# Editing a nanobody against a DH domain-containing protein

The target is a DH domain-containing protein from Mirini, and the binder is a nanobody.

Target sequence: MTVRVGIMHILIEISLKGCSPETVSQLLEPLAAEFGIVGWPDVRLAGSQAEVDREADVSLLEAEILIVNIPPLLPLTGDRVKDVCSDWLEEERKHVSRLRSCLPLYGSPLTNLGVLAPTEFSKLCQPLAALAETCETAVSNMKELLDGWECDGRIRIGDVFNDKLWDQYETYQSTYRAAMQLLRDKAKNDDDFAELCKIRRGAAKYGLHDLIHLPVSHYY

Starting nanobody, numbered sequentially along the chain: QVQLQESGGGLEQPGGSLRLSCATSGVDFSGSSVGWYRQAPGKQRELVATFTSGGEAYYADFVEGRFTISRDNAKNTVYLQMNGLRPEDTAVYYCHALEFEGRRRRVTFYWGQGTQVTVSS

Predicted complex (target, then binder):
């Protein structure tokens, strides 16, 4: 049996061997301690954000992702939290690179060829660019955190995972449905747009629809 | 093959002491979180004390300074020194380990087989 846990916005898979814990608290308290969280942490289901009872039966959670919410200021701990922060930095740089690829692969060429109007560009491409900028700031903040790791005996993780970051993802989510509808409508009704997107997808790993979708699934 | 083997349990009087040991094999002991849970009759298992992989020790509130967790990395063994024993401490005590796959996003949870501690007047 495997239980999936999101902590510090990294997905951790926990393999249970034979002698399973019965309750969520038995499973998560030792893991949370690795992140400097003493006792029962704030735990939610990823989809519903429903609070998880510490006595909940682990066997009922195999299909779920448990989100352990960390406080903005952590005590200095061993190397586990630093390693997780370093892994996050590496993956987030890749995420930003993917988001930034939208402009040179799709936004600029299609606009220059006249197949994207300014209003269409604003709906399809500009939200990704705005999000990429915020994510680059988060990347910079994490790098700064890692560079100064043991300087003041506490870890200011809230400098990275802050309201500004989450507000930008919420803003992106609010525009996502309209962007996907526009993409579907353009692909159906504009043969030049559809053909140019197809040609560019053949040269790249991601189609335009894939790039617009990436932020929706990035954090759970 | 991972094995966690507890020893040191037994019968003791209130106010007495016991030292539990958990010998581990097949696990990267120095890179793992290791610790102790207990299960009293009719109750769920509860955390007693744990070391993080970084060497920080955490104790449940009910310990109230009476128990001390320690480890010997050369022997791959974690200990629980239990002082000031009370009848409420009567339980099966289980060693546990969280083995991390380096910096990977995979963790394996292990239990020992348990050792009985009985505190009676």
């Amino acid at each position: 049996m495997t239980v999936r846990v999101g902590i510090m916005h990294i997905l951790i898979e926990i393999s249970l061997k034979g002698c399973s814990p019965e309750t969520v608290s038995q499973l998560l308290e030792p893991l949370a301690a690795e992140f400097g969280i003493v006792g029962w942490p704030d735990v939610r289901l990823a989809g519903s954000q429903a609070e998880v009872d510490r006595e909940a039966d682990v066997s009922l959670l195999e299909a779920e992702i448990l989100i352990v919410n960390i406080p903005p200021l952590l005590p200095l701990t061993g190397d586990r939290v630093k390693d997780v922060c370093s892994d996050w930095l590496e993956e987030e740089r890749k995420h930003v690179s993917r988001l930034r690829s939208c402009l040179p692969l799709y936004g600029s060429p299609l606009t220059n060829l006249g197949v994207l109007a300014p209003t269409e560009f604003s709906k399809l491409c500009q939200p990704l660019a705005a999000l990429a900028e915020t994510c680059e700031t988060a990347v910079s903040n994490m790098k700064e955190l890692l560079d100064g790791w043991e300087c003041d005996g506490r870890i200011r993780i809230g400098d990275v995972f802050n309201d500004k970051l989450w507000d930008q993802y919420e803003t992106y989510q609010s525009t996502y449905r309209a962007a996907m509808q526009l993409l579907r409508d353009k692909a159906k009704n504009d043969d030049d747009f559809a053909e140019l997107c197809k040609i560019r997808r053949g040269a790249a790993k991601y189609g335009l629809h894939d790039l617009i979708h990436l932020p929706v699934s990035h954090y759970y | 093959q991972v094995q966690l083997q507890e020893s040191g349990g037994g019968l003791e009087q209130p106010g007495g002491s016991l030292r539990l040991s958990c010998a581990t094999s097949g696990v990267d002991f120095s890179g793992s979180s290791v610790g102790w849970y207990r299960q009293a009759p009719g109750k769920q298992r509860e955390l007693v004390a744990t070391f993080t992989s970084g060497g920080e020790a955490y104790y449940a509130d009910f310990v109230e300074g009476r128990f001390t967790i320690s480890r010997d990395n050369a022997k791959n063994t974690v200990y629980l020194q239990m002082n000031g024993l009370r009848p409420e401490d009567t339980a099966v005590y289980y060693c546990h380990a969280l083995e991390f796959e380096g910096r990977r996003r995979r963790v394996t949870f292990y239990w020992g087989q348990g050792t009985q501690v009985t505190v009676s007047s």

Every structure and every binding effect described here is a computer prediction, not a laboratory measurement.

Step 1. Three edits fall in CDR3 of the binder: G102R, R103G and V107I. Gly102 has no steady contact with the target. Arg103 lies against the target's Asp87 and forms a salt bridge with it. Val107 nestles against the target's Ile12 and Ile14, while its backbone pairs with Glu13 and Ser15. Computed binding goes up, and the triple variant becomes the current lead. Arg102 still finds no steady partner, Gly103 only grazes Asp87, and Ile107 keeps the backbone pairing and Ile12 but not Ile14. In CDR1, the backbone of Gly31 gains a hydrogen bond to the target's Arg80. These contacts do not explain the gain, since a salt bridge has been lost, and the three edits cannot be credited separately.

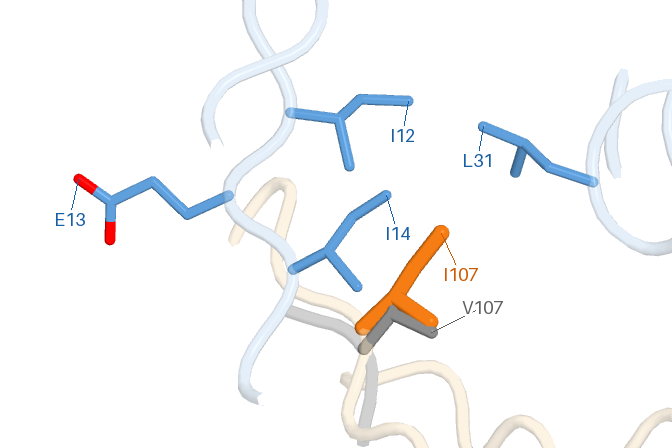
V107I in close-up, with the old side chain in gray, the new one in orange and the target's Ile12, Glu13, Ile14 and Leu31 in blue. Only one of the repeated predictions is pictured each time, with dashes for its possible hydrogen bonds; only those that persist from model to model count as bonds in the text.

Step 2. The next edits are Y58L in CDR2, with R106Y and F109I in CDR3. Tyr58 rests on the target's Ala33, and Arg106 forms a salt bridge with Glu13. Phe109 bonds to Ser15 through its backbone, while its ring covers Leu16, Pro21 and Leu27. The variant is a far poorer predicted binder, so the current lead stays. The model offers no trustworthy arrangement for it, so new contacts cannot be read. Losing the positive charge opposite Glu13 probably contributes, but the three edits are not separated.

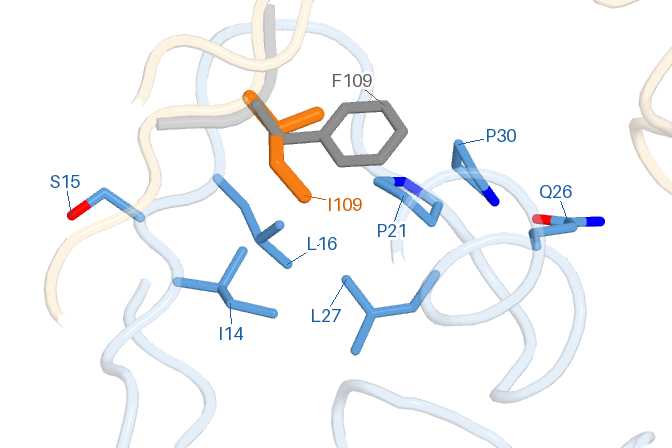
F109I, with the variant laid onto the earlier design's pose, near the target's Ile14, Ser15, Leu16, Pro21, Gln26, Leu27 and Pro30.

Step 3. Two CDR3 edits come together, H96M and T108S. In the current lead, His96 makes only light contact with the target's Pro30, and Thr108 sits against Ser15 and Lys17. The modelled interaction gets stronger, and this pair is carried forward. Met96 now lies firmly against Pro30, while Ser108 keeps Lys17 and lets go of Ser15. Nearby, the binder's Leu98 reaches Leu31 and Phe109 reaches Cys19, though Trp111 loses a side-chain hydrogen bond to the backbone of Cys19. Methionine's greasy side chain plausibly suits Pro30 better than histidine does, but neither edit is tested alone.

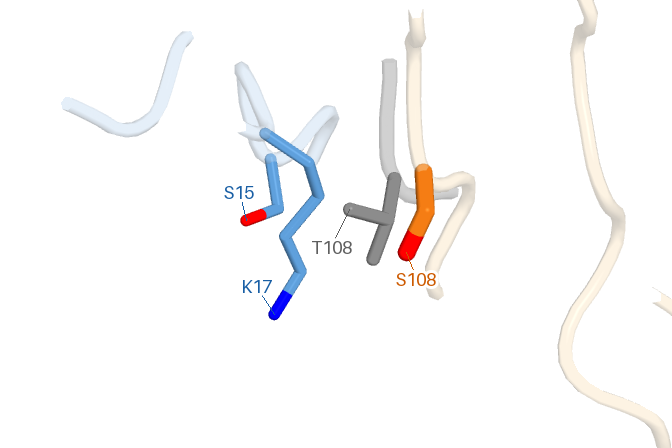
T108S beside the target's Ser15 and Lys17.

Step 4. Here S53F in CDR2 is paired with R106A in CDR3. Ser53 hydrogen-bonds to the target's Glu34 through both its backbone and its side chain, and Arg106 holds its salt bridge with Glu13. The predicted effect is strongly negative, and the current lead is unchanged. Again the model settles on no reliable pose. Both edits replace a group that can bond to an acidic residue with one that cannot, which is a likely reason, though their shares are unknown.

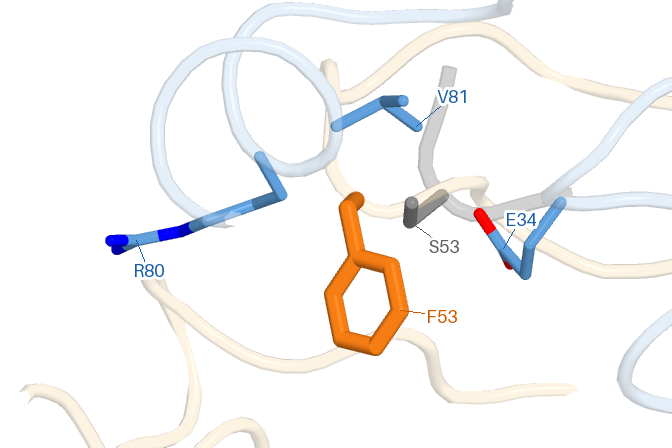
S53F near the target's Glu34, Arg80 and Val81.

Step 5. Three edits are made: G54V and Y58V in CDR2, and R105L in CDR3. Gly54 lightly touches the target's Glu34 and Gly78, and Tyr58 sits on Ala33 and Val38. Arg105 lies along Ile10 and Glu91, with its backbone paired to Glu13. Computed binding drops sharply, so the lead stays. Val54 now contacts Asp79, and Val58 has no steady partner. Leu105 keeps Ile10 and the backbone pairing and adds Val84 and Asp87. Elsewhere, the framework residue Tyr37 loses its contacts with Gln26. An uncharged leucine is probably a poor match for the acidic residues here, but the other two edits may matter as much.

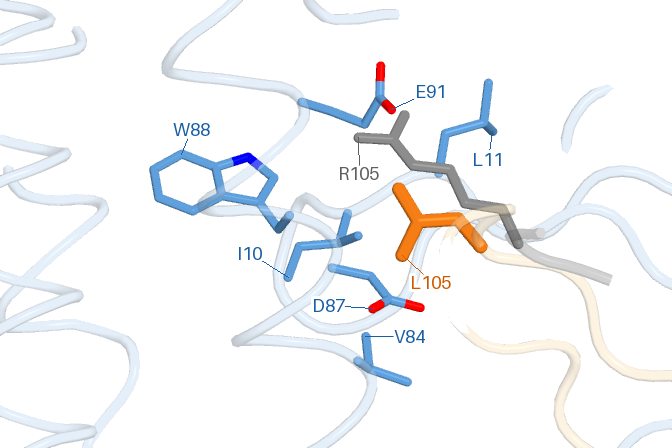
R105L among the target's Ile10, Leu11, Val84, Asp87, Trp88 and Glu91.

Step 6. This step combines T50V in CDR2 with S108E in CDR3. Thr50 makes slight contact with the target's Pro30 and Ala33, and Ser108 rests on Lys17. Computed binding is essentially unchanged, and the current lead is kept. Val50 sits more firmly on Pro30 and Ala33, while Glu108 gives up Lys17 for a hydrogen bond to Ser15. The binder's Arg105 gains a salt bridge with Glu91, but its Asp28 loses one with Arg80. Gains and losses may simply cancel.

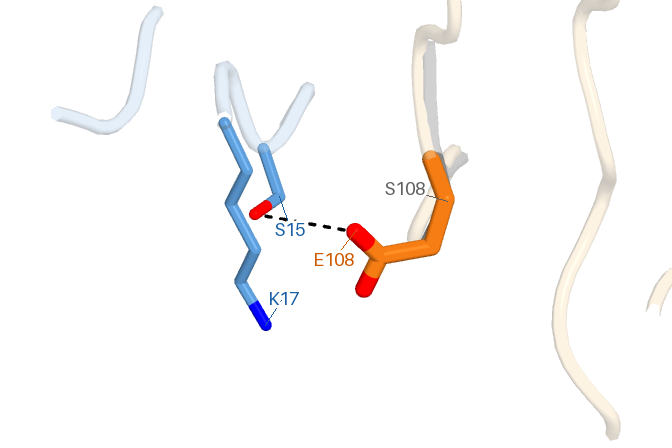
S108E beside the target's Ser15 and Lys17.

Step 7. A single edit, S53D, returns to the CDR2 serine that bonds to the target's Glu34 through backbone and side chain. The result is a far poorer predicted binder, and the lead holds. Asp53 ends up against Asp79 and close to Asp83, both on the target, and the whole pose shifts. The bonds from position 53 to Glu34 disappear, as do Tyr37's contacts with Gln26. Repulsion between like negative charges is the likely reason.

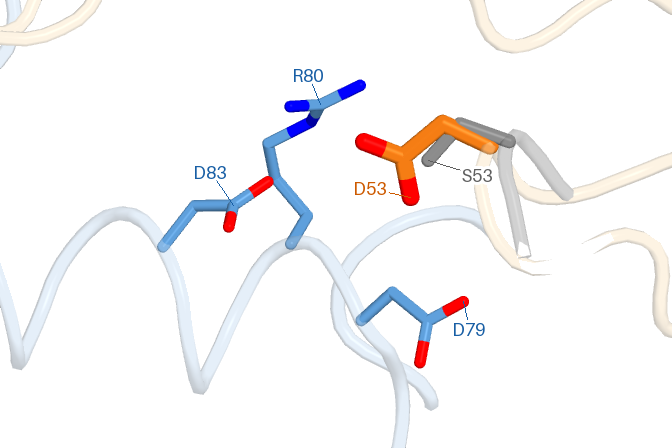
S53D, with the old binder laid onto the new pose, near the target's Asp79, Arg80 and Asp83.

Step 8. The edits are T52Q in CDR2 and F109M in CDR3. Thr52 lies against the target's Ala33 and Glu34. Phe109 bonds through its backbone to Ser15 and Lys17, and its ring covers Leu16, Cys19, Pro21 and Leu27. The modelled interaction gets much weaker, and the lead remains. Gln52 trades its packing for a side-chain hydrogen bond to the backbone of Ala33. Met109 keeps its backbone bonds, Leu16 and Leu27, and swaps Cys19 and Pro21 for Pro30 and Leu31. Tyr37 again loses Gln26. Methionine is greasy but lacks an aromatic ring, which may count against it, though the contacts alone do not explain so large a fall.

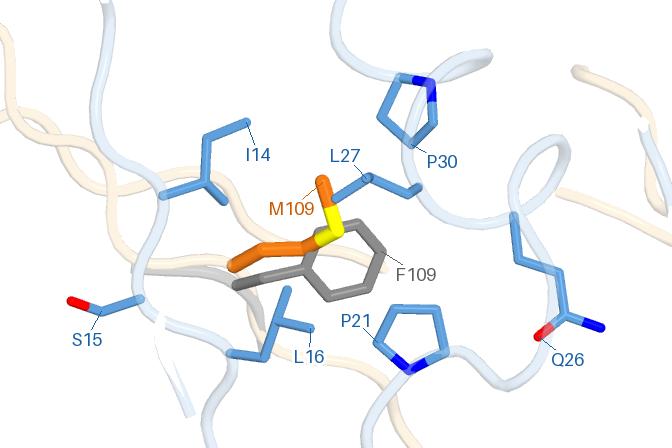
F109M with the target's Ile14, Ser15, Leu16, Pro21, Gln26, Leu27 and Pro30.

Step 9. R106W stands alone, replacing the CDR3 arginine that forms a salt bridge with the target's Glu13. Computed binding falls heavily, and the current lead does not change. Trp106 still lies against Glu13, but without the salt bridge. The binder's Arg105 also loses contact with Glu91, and Ser108 loses Lys17. The missing positive charge is the probable cause, as bulk and an aromatic ring do not make up for it.

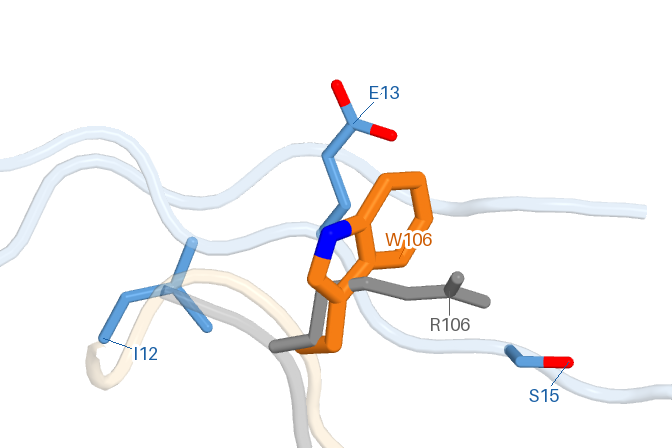
R106W near the target's Ile12, Glu13 and Ser15.

Step 10. F100Y is another lone edit in CDR3. Phe100 sits against the target's Glu34 and Arg80. The predicted effect is positive, and the variant becomes the current lead. Tyr100 keeps Arg80, leaves Glu34, and takes up Asp83, Val84 and Asp87, with a hydrogen bond to Asp87. The backbone of Gly103 also bonds to Asp87, and the side chain of Arg105 bonds to the backbone of Leu11. The added hydroxyl, which gives the ring a polar partner in Asp87, probably helps.

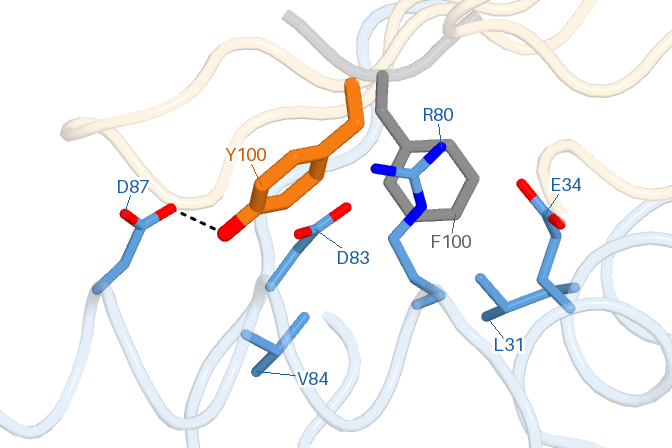
F100Y with the target's Leu31, Glu34, Arg80, Asp83, Val84 and Asp87.

Step 11. F109R is tried by itself. Phe109 bonds to the target's Ser15 and Lys17 through its backbone, and its ring lies over Leu16, Pro21, Leu27 and Pro30. This makes a poorer predicted binder, and the lead stays in place. Arg109 keeps the backbone bonds and Leu16 and gains a salt bridge with Glu22, but it gives up the other three side-chain contacts. Tyr37 lets go of Gln26 and Pro30. A charged side chain is likely a weak substitute for a ring on this greasy surface, even with a new salt bridge.

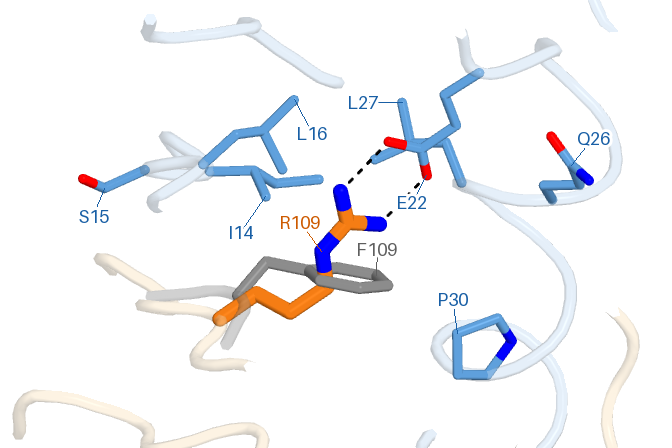
F109R with the target's Ile14, Ser15, Leu16, Glu22, Gln26, Leu27 and Pro30.

Step 12. Two CDR3 arginines change, through R102S and R105Y. Arg102 lightly touches the target's Asp83 and Asp87. Arg105 contacts Ile10 and Asp87, forms a salt bridge with Glu91, and bonds to the backbone of Leu11 through its side chain and to Glu13 through its backbone. The modelled interaction becomes much weaker, so the lead is retained. Ser102 has no steady contact. Tyr105 keeps Ile10, Asp87 and the backbone pairing, but loses Glu91 and Leu11. Tyr100 also loses its hydrogen bond to Asp87. Removing two positive charges from an acidic area is a plausible reason, though the edits are not separated.

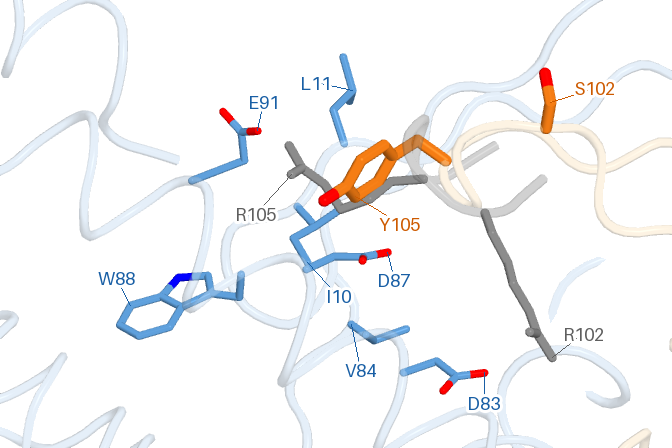
R105Y and R102S among the target's Ile10, Leu11, Asp83, Val84, Asp87, Trp88 and Glu91.

Step 13. S33H in CDR1 is joined by Y58F in CDR2. Ser33 lies against the target's Glu34, and Tyr58 against Ala33. Computed binding goes down, and the lead is unaltered. His33 actually gains, touching Pro30 and Glu34 and hydrogen-bonding to Glu34, whereas Phe58 only brushes Ala33. Tyr37 loses Gln26 and Pro30, which may offset the gain at position 33, but the cause remains unclear.

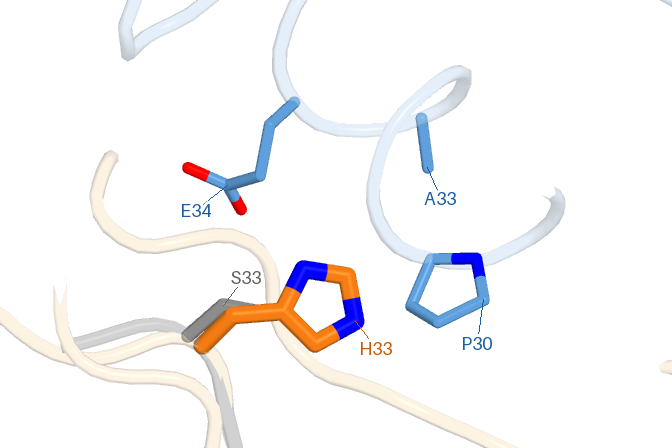
S33H near the target's Pro30, Ala33 and Glu34.

Step 14. Three CDR3 edits arrive together: Y100N, R105N and I107F. Tyr100 contacts the target's Arg80, Asp83, Val84 and Asp87, with a hydrogen bond to Asp87. Arg105 has the same contacts as before step 12, including the salt bridge with Glu91. Ile107 sits on Ile12, with its backbone paired to Glu13 and Ser15. The variant is a poorer predicted binder, and the lead stands. Asn100 keeps only Arg80. Asn105 hydrogen-bonds to Asp87 but loses Glu91 and Leu11. Phe107 keeps its pairing and spreads over Ile12, Ile14, Leu31 and Arg80. Those extra contacts evidently do not compensate, perhaps because the ring at 100 and the charge at 105 are both gone.

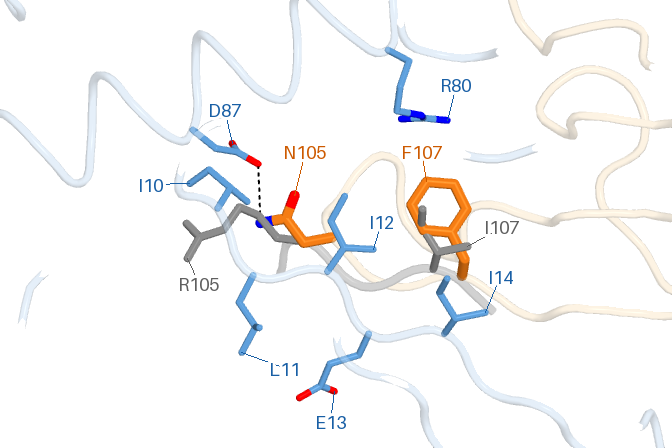
R105N and I107F with the target's Ile10, Leu11, Ile12, Glu13, Ile14, Arg80 and Asp87.

The overall best is the design from step 10, which carries H96M, F100Y, G102R, R103G, V107I and T108S. It is a far better predicted binder than the starting nanobody.

Final sequence: QVQLQESGGGLEQPGGSLRLSCATSGVDFSGSSVGWYRQAPGKQRELVATFTSGGEAYYADFVEGRFTISRDNAKNTVYLQMNGLRPEDTAVYYCMALEYERGRRRISFYWGQGTQVTVSS

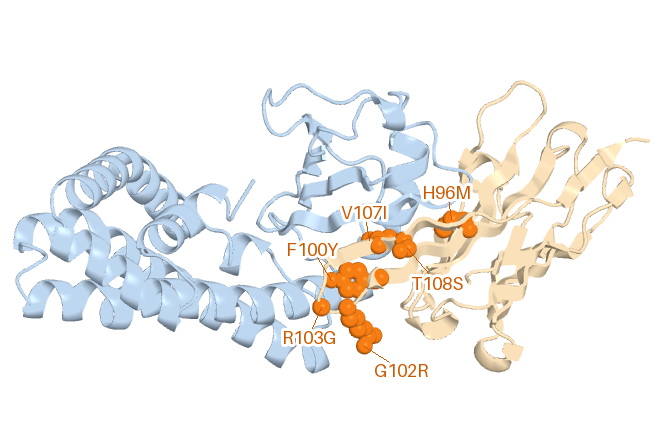
The whole final complex, with the target in pale blue, the binder in pale orange and the side chains that differ from the start as orange spheres.

What does this target want from a binder? The predictions favor arginine at 106, facing the target's Glu13: tryptophan alone costs a great deal, and tyrosine and alanine fail in combinations. Arginine also looks best at 105, near Asp87 and Glu91, since leucine, tyrosine and asparagine all appear in losing variants, though never alone. At 100, tyrosine beats phenylalanine in a clean comparison.

Position 109 calls for phenylalanine over the greasy patch around Leu16, Pro21 and Leu27. Arginine alone is worse there, and isoleucine and methionine fail in company. Position 53 favors a small, polar serine beside Glu34; aspartate alone is heavily penalized, and phenylalanine fails alongside another edit. Tyrosine at 58 is the safer choice, but its replacements are never isolated. Methionine at 96 and isoleucine at 107 arrive in winning groups, so their own shares are uncertain. Positions 50 and 108 seem more tolerant.

Above all, the predictions advise against placing negative charge near Asp79 and Asp83, or giving up the arginines that face the target's acidic residues. New contacts alone are no guarantee: several weaker variants gain some while losing a key charge or ring.